Scientist: The target is the ribonuclease E inhibitor RraB from Micrococcales, and the binder is a nanobody, numbered sequentially along its chain.

Target: MSNTERFNQEYAGWAPLREQRIELGDNLAAARPVEHFAYFGRKAHAKEAEAALRAAGFEVETARQGFKVALQATRPQSLSDEEVAAFLAEVIGVVEHARGSYDGWGAMTA

Starting nanobody: QVQLQESGGGLVQAGGSLRLSCAASGTIFIFTSMGWYRQAPGKQREWVAGITSRGTTNYADFVKGRFTISRDNAKNTVFLQMNSLKPEDTAVYYCNRELYGGSSDYTPWGKGTQVTVSS

Here is the predicted structure of the unmutated complex.
């Protein structure tokens, strides 16, 4: 499976979200905690992703959610177009290499 | 389906305080940022405060240290302590997730809770 397809899907929604954040007064250049979400069918896959994400500087938590393992990874990041593209490519790549499914991201207004 | 229920609003004199609560039901939200928003009559909804899953907070400039957001993840609840209230704080207050992306990540707005500040 190509990581390019998932990246394109996630990044396509960024432009309208960026405009909404600017209208709300968000300082996109400011670093804030950016939270990434994924799920895995097996604990071993989630542990592989967790190790790679921690090595990349993320704080990682996991929890059981039904028959899947939910993962959240957080790192201070800005929301420039370049940074959003970079962190989407980075996190999607790690998650899918470990056979997980990327499920979006969240960040408070800064 | 995540459902959100705001409470704690009311009528208060300027300078007074209120504490709003936001109870989430359905899917656990311990992994996501939550925010408080408000909407005055005839105006667009605006962001007031946010809190990450780990408790890091941020506030809109108009808050000026008067409001405090907090959360209790064990109870799936977010709070907004509102002090030194002004008439311009009059609005319906809503909570919601600050989540973007994913395949089905919509959380509908709740009914909100009315805050009315009289002079």
């Amino acid at each position: 499976m190509s990581n390019t397809e998932r990246f394109n899907q996630e990044y396509a929604g960024w432009a309208p979200l960026r405009e909404q954040r600017i209208e709300l007064g968000d300082n996109l250049a400011a670093a804030r905690p950016v939270e990434h979400f994924a799920y895995f069918g097996r604990k071993a896959h989630a542990k592989e992703a967790e190790a790679a994400l921690r090595a990349a500087g993320f704080e990682v938590e996991t929890a059981r959610q039904g028959f899947k393992v939910a993962l959240q990874a957080t790192r201070p990041q800005s929301l420039s177009d370049e940074e959003v593209a970079a962190f989407l490519a980075e996190v999607i790549g790690v998650v899918e290499h470990a056979r997980g499914s990327y499920d979006g991201w969240g960040a408070m207004t800064a | 389906q995540v459902q959100l229920q705001e409470s704690g609003g009311g009528l208060v004199q300027a300078g007074g305080s209120l504490r709003l609560s936001c109870a989430a039901s359905g899917t656990i939200f311990i992994f996501t940022s939550m925010g408080w928003y408000r909407q005055a009559p005839g105006k667009q909804r605006e962001w007031v405060a946010g809190i990450t899953s780990r408790g890091t907070t941020n506030y809109a400039d108009f808050v000026k240290g008067r409001f405090t957001i907090s959360r209790d993840n064990a109870k799936n609840t977010v709070f907004l302590q509102m002090n030194s209230l002004k008439p311009e704080d009059t609005a319906v207050y809503y909570c919601n997730r600050e989540l973007y992306g994913g395949s089905s990540d919509y959380t509908p707005w709740g009914k909100g809770t009315q805050v009315t500040v009289s002079s």

How does it sit?

Colleague: Every structure here is a model, so each effect on binding is a prediction, not a measurement. In CDR1 and CDR2, the binder's S33 and S53 hydrogen-bond to the target's E35, F31 covers a patch around the target's F37, and R54 forms salt bridges with the target's E59 and E61. In CDR3, Y100 pairs backbone to backbone with the target's W105. We compare each design with the incumbent, the best so far.

Scientist: Does N58S, in CDR2, impair binding?

Colleague: Yes, predicted binding is impaired. The binder's N58 lies against the target's M108 and hydrogen-bonds to the backbone of T109. Serine keeps the first contact but seems too short for the second. The binder's R54 also loses its bond to the target's T74.

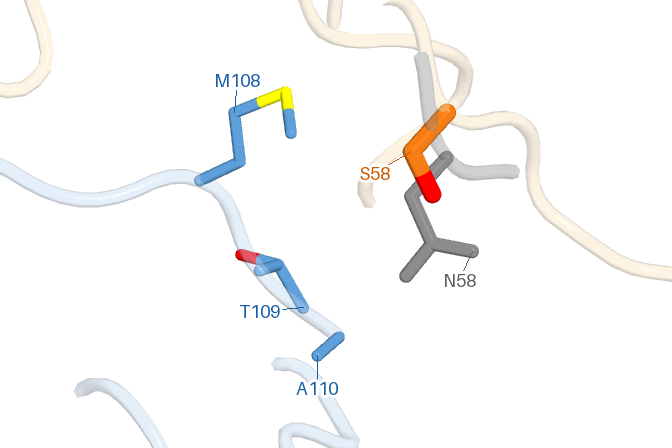
N58S beside the target's M108, T109 and A110, with the old side chain gray, the new one orange and target residues blue. Here and below, any dashes link polar atoms that lie close in one sampled model; the text goes by what most predictions agree on, which may be fewer bonds.

Scientist: Should T52L, in the same loop, be considered a gain-of-binding variant?

Colleague: No, it is predicted to lose binding. Threonine nestles against the target's P33 and M108. Leucine also reaches E35, but the binder's S53 loses its backbone bond to that glutamate, and R54 and L99 each lose a contact. The extra bulk may displace the loop.

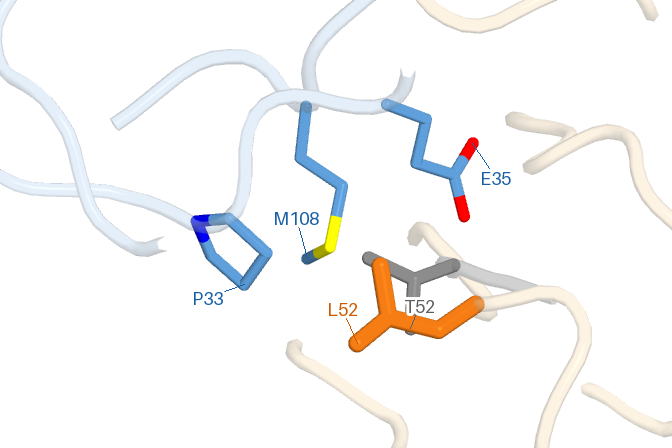
T52L with the target's P33, E35 and M108.

Scientist: Imagine the incumbent with only S53Q changed. How would its affinity compare?

Colleague: Far lower, by prediction. This CDR2 serine hydrogen-bonds to the target's E35 and Q72. The variant cannot be placed reliably, but I suspect glutamine is too long for such close bonding.

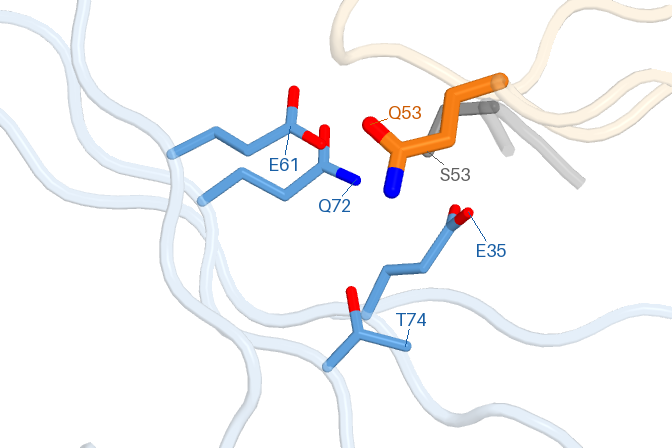
S53Q with the target's E35, E61, Q72 and T74.

Scientist: Would S33K with Y100H make the binder better?

Colleague: Probably not; it looks far worse, with no dependable modeled pose. The binder's S33 bonds to the target's E35, and Y100 rests on the target's G13 and L17. Lysine complements glutamate in charge but may not fit, though either substitution could be responsible.

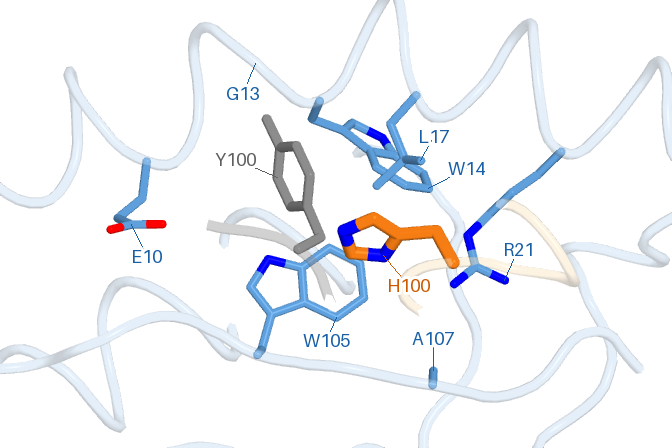
Y100H, with the variant laid onto the earlier design's pose, near the target's G13, L17, R21 and W105.

Scientist: True or false: T52E with S103D, in CDR3, would boost affinity.

Colleague: False; predicted affinity falls sharply, and the placement is uncertain. The binder's T52 sits near the target's E35, and its S103 grazes the target's D103. Both substitutions put an acid near an acid, so repulsion is plausible at either site.

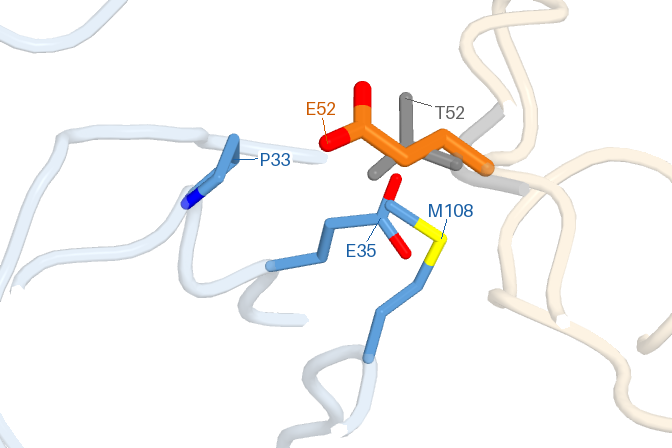
T52E with the target's P33, E35 and M108.

Scientist: What happens to binding with F31D and, in CDR3, G101L?

Colleague: It likely goes down. The binder's F31 covers the target's F37, A63, A70 and Q72, a largely nonpolar patch that aspartate hardly reaches. Leucine gains contact with the target's G104, but the binder's G102 loses its bond to the target's E10, and R54 its bonds to Q72 and T74. The two effects cannot be separated.

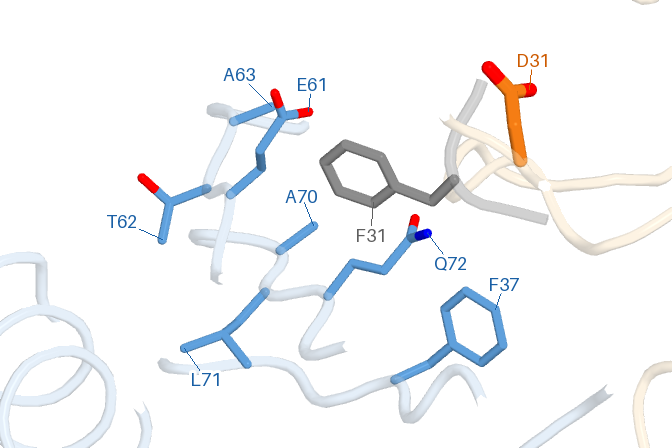
F31D with the target's F37, A63, A70 and Q72.

Scientist: Does S33P with N58V impair binding?

Colleague: Yes, severely in the prediction, and no convincing pose emerges. Proline has neither the hydroxyl nor the backbone NH that serine can offer the target's E35, and valine's side chain cannot bond to the target's T109. Either loss could matter.

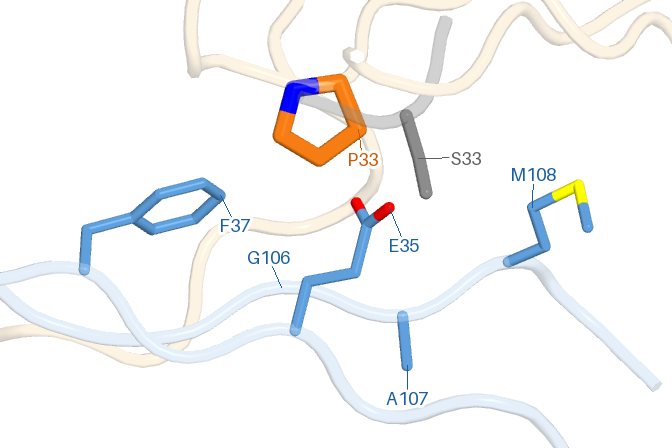
S33P with the target's E35, F37 and M108.

Scientist: Is F31K with L99W a gain-of-binding variant?

Colleague: No, it is predicted to be neutral, so the incumbent stays. Lysine only brushes the target's F37 and Q72. In CDR3, leucine's contacts with the target's F37 and W105 give way to tryptophan's glancing ones with W105 and G106. The binder's R54 loses two hydrogen bonds as well. These contacts don't explain why the design holds level.

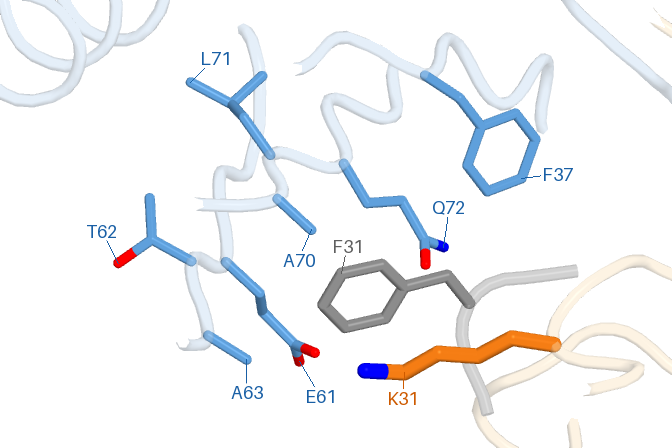
F31K with the target's F37, A63, A70 and Q72.

Scientist: Suppose only N58L and Y100H differ from the incumbent. How does affinity compare?

Colleague: It is expected to be lower. Leucine keeps contact with the target's M108 but loses the T109 bond. Histidine preserves the backbone pairing with the target's W105 and trades G13 for a hydrogen bond to R21. Since Y100H is less damaging in this company, S33K may account for much of the earlier collapse.

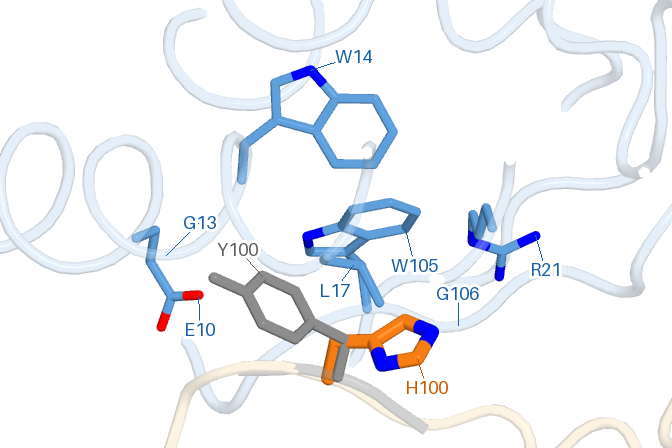
Y100H with the target's G13, L17, R21 and W105.

Scientist: Would S33H with L99I make the binder better?

Colleague: Probably not; the prediction is far worse and gives no trustworthy pose. Histidine puts a ring where serine meets the target's E35, and isoleucine moves the branch of a side chain lying against the target's F37 and W105. Every replacement of the binder's S33 so far fares badly, though always alongside another substitution.

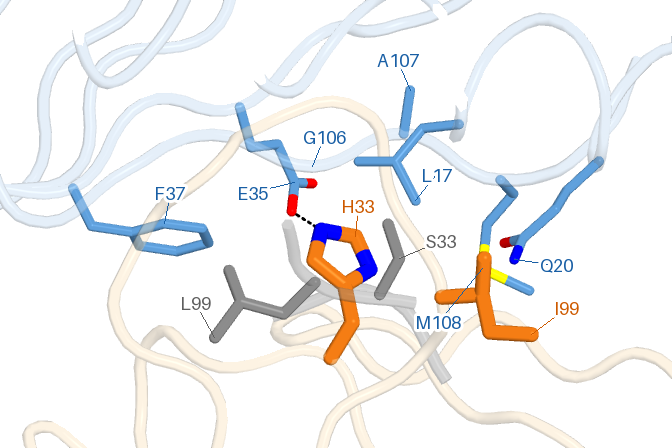
S33H and L99I with the target's E35, F37 and A107.

Scientist: True or false: N58D would boost affinity.

Colleague: False; computed affinity drops steeply, and the pose is unresolved. Aspartate matches asparagine in size, but it is charged and lacks the amide's hydrogen-bond donor. That probably suits neither the target's nonpolar M108 nor the backbone around T109.

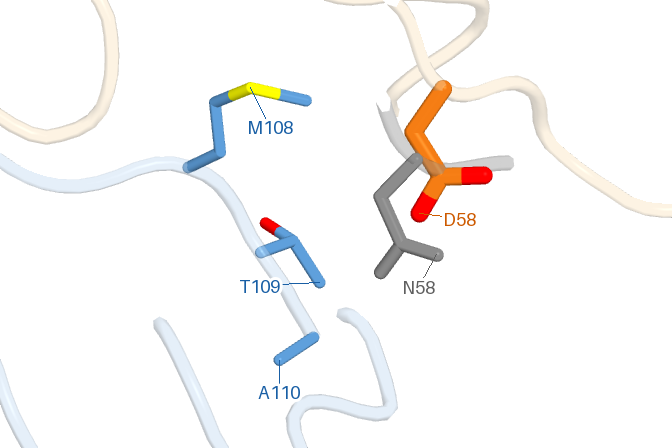
N58D with the target's M108, T109 and A110.

Scientist: What happens with I51L and T52V, both in CDR2?

Colleague: Binding likely goes down a long way, with no reliable placement. The binder's I51 only skims the target's M108, and valine is shaped like the threonine that meets the target's P33 and M108. The contacts don't explain so large a loss from such conservative substitutions.

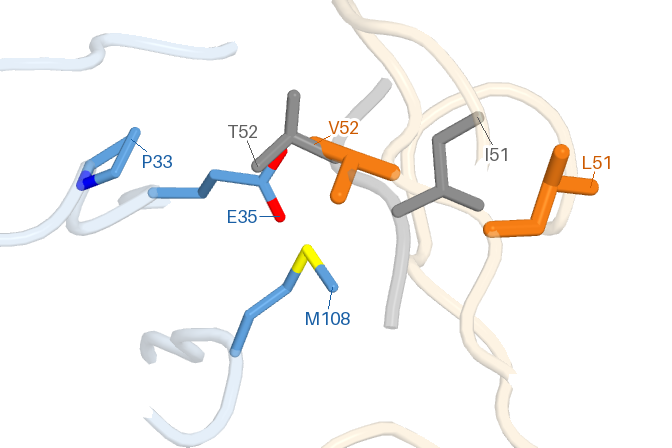
T52V and I51L with the target's P33, E35 and M108.

Scientist: Does N58E impair binding?

Colleague: Yes, the predicted impairment is large, and again no pose is dependable. Like aspartate, glutamate fares worse than serine here, which suggests that negative charge beside the target's M108 and T109 costs more than losing the hydrogen bond alone.

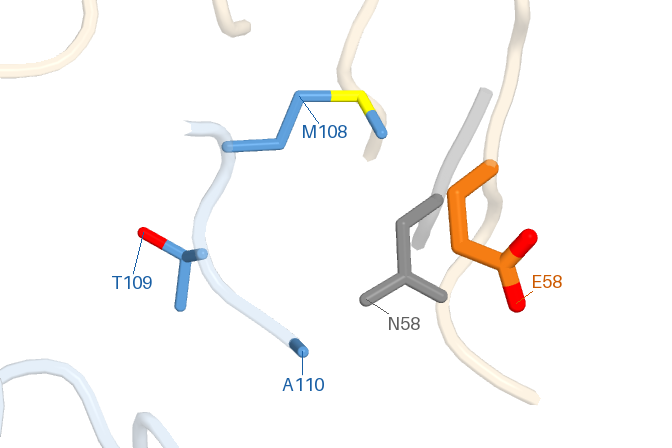
N58E with the target's M108, T109 and A110.

Scientist: Should F31L with R54A count as a gain-of-binding variant?

Colleague: No, it is predicted to lose binding, though its placement is doubtful. Leucine offers less surface to the patch around the target's F37, and alanine cannot make arginine's salt bridges to the target's E59 and E61. Either could contribute.

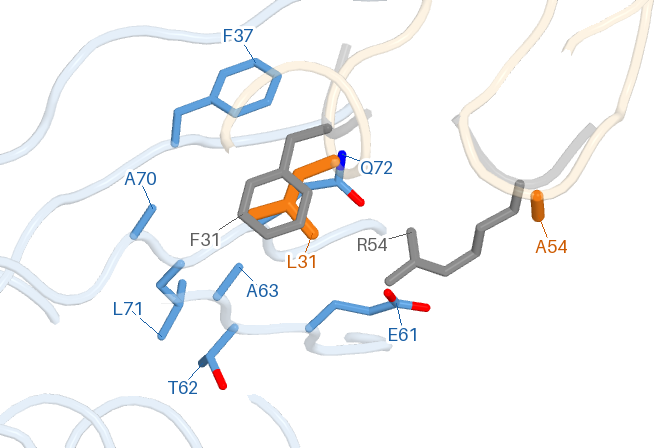
F31L and R54A with the target's F37, E61, A63 and Q72.

Scientist: Imagine the incumbent with L99H and Y100F. How would its affinity compare?

Colleague: Much higher, by prediction, and this design becomes the incumbent. Histidine still touches the target's F37 and adds a hydrogen bond to the backbone of the target's D103, which leucine's side chain cannot make. Phenylalanine gives up the bond to the target's G13 but lies against L17, R21, W105 and G106, keeping the backbone pairing. The binder's E98 swaps its contacts with the target's A107 through T109 for a salt bridge to R21. CDR3 seems to settle differently, and the credit belongs to the pair.

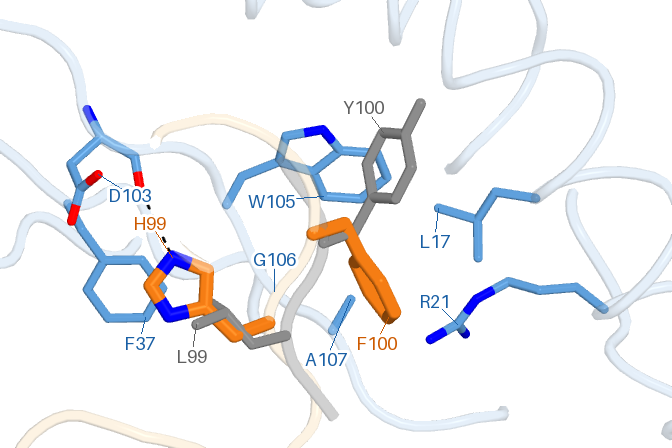
Y100F and L99H with the target's L17, R21, F37, D103 and W105.

Scientist: Would S53G make this incumbent better?

Colleague: Probably not; it looks worse in the model. Glycine keeps the backbone bond to the target's E35 but loses the side-chain bonds to E35 and Q72. Together with S53Q, that suggests the position needs a hydrogen-bonding group on a short side chain.

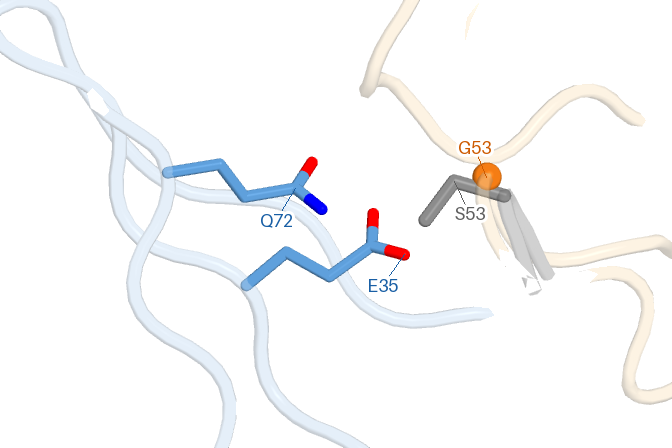
S53G with the target's E35 and Q72.

Scientist: True or false: G102Y with D105G, both in CDR3, would boost affinity.

Colleague: True, predicted affinity goes up, and both carry into a new incumbent. Tyrosine keeps glycine's backbone bond to the target's E10 and lays its ring against Q9. The binder's position 105 has no steady contact before or after, though removing an acid may help against this acidic target. The binder's S104 gains a bond to the target's D103, while E98 loses its salt bridge. Neither substitution is tested alone.

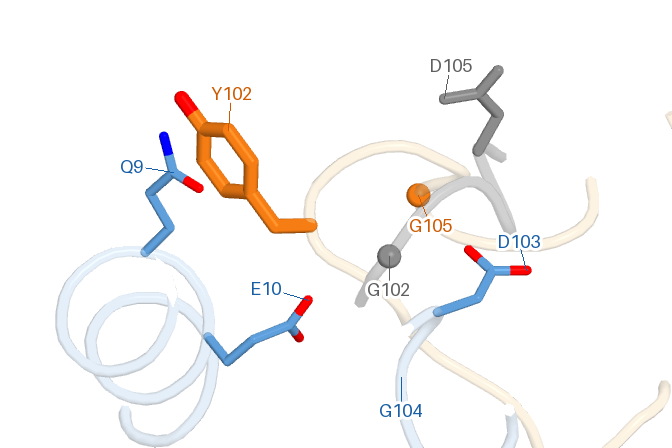
G102Y and D105G with the target's Q9, E10, D103 and G104.

Scientist: What happens with T27N in CDR1 and Y106P in CDR3?

Colleague: Binding likely goes down. Threonine touches the target's Q65, and asparagine does not. The binder's position 106 makes no lasting contact either way, but proline could constrain the loop. CDR3 actually regains some contacts, so the contacts explain this only partly.

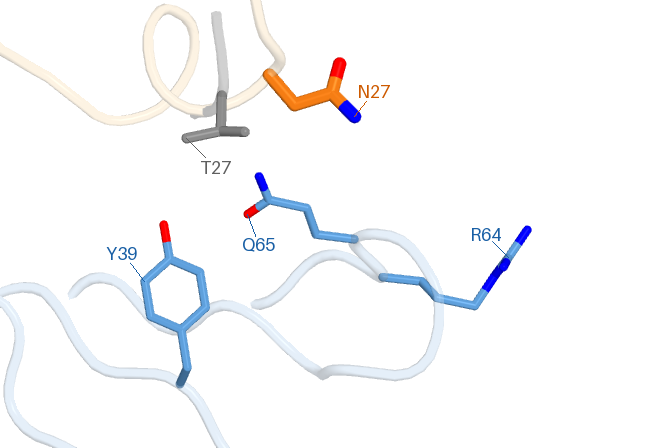
T27N with the target's Y39, R64 and Q65.

Scientist: Does F100Y impair binding?

Colleague: No, it improves predicted binding and is kept. In this background, both rings rest on the target's G13 and both residues pair with the W105 backbone, so the restored hydroxyl has no evident partner. The visible change is in CDR1, where the binder's I30 settles onto the target's F37, A63 and A70 as F31 withdraws. How the hydroxyl would cause that is unclear.

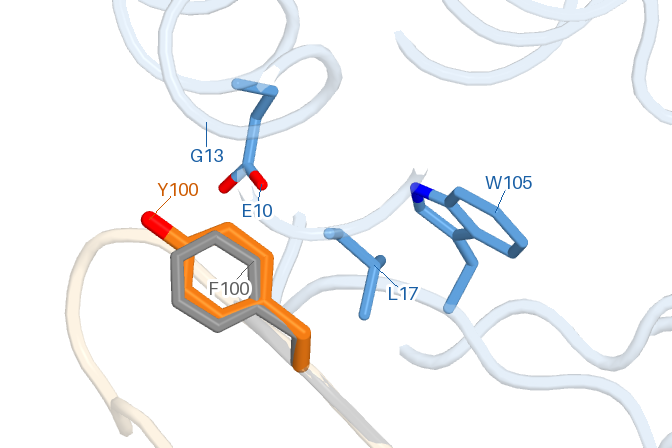
F100Y with the target's E10, G13, L17 and W105.

Scientist: Which design is best overall?

Colleague: That one, which differs from the start by L99H, G102Y and D105G. It is predicted to bind far better, with a confidently modeled interface.

Final nanobody: QVQLQESGGGLVQAGGSLRLSCAASGTIFIFTSMGWYRQAPGKQREWVAGITSRGTTNYADFVKGRFTISRDNAKNTVFLQMNSLKPEDTAVYYCNREHYGYSSGYTPWGKGTQVTVSS

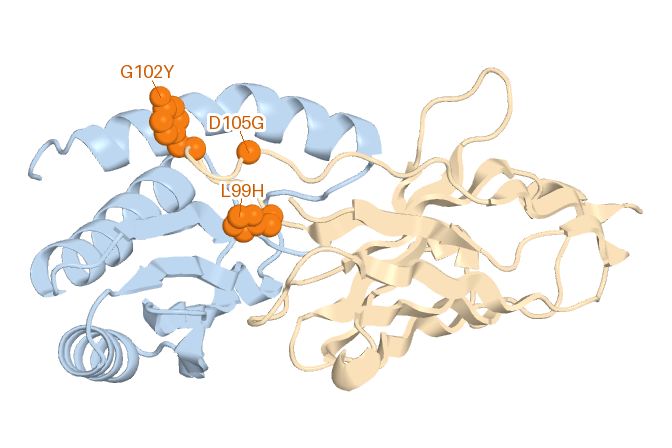
The final complex, with the target pale blue, the binder pale orange and side chains that differ from the start as orange spheres.

Scientist: So what does this target want from a binder?

Colleague: The predictions favor small hydroxyl side chains at binder positions 33 and 53, bonding to the target's E35, with threonine at 52 and asparagine at 58 against the target's M108. They keep the binder's R54 opposite the target's E59, and nonpolar cover over the target's F37, finally supplied in large part by the binder's I30.

In CDR3, they favor histidine at 99, bonding to the target's D103 backbone, and tyrosine at 100, paired with the target's W105. Tyrosine at 102, against the target's Q9, is favored together with glycine at 105. Avoid acids at binder position 58, extra bulk at 52 or 53, and probably any replacement of S33.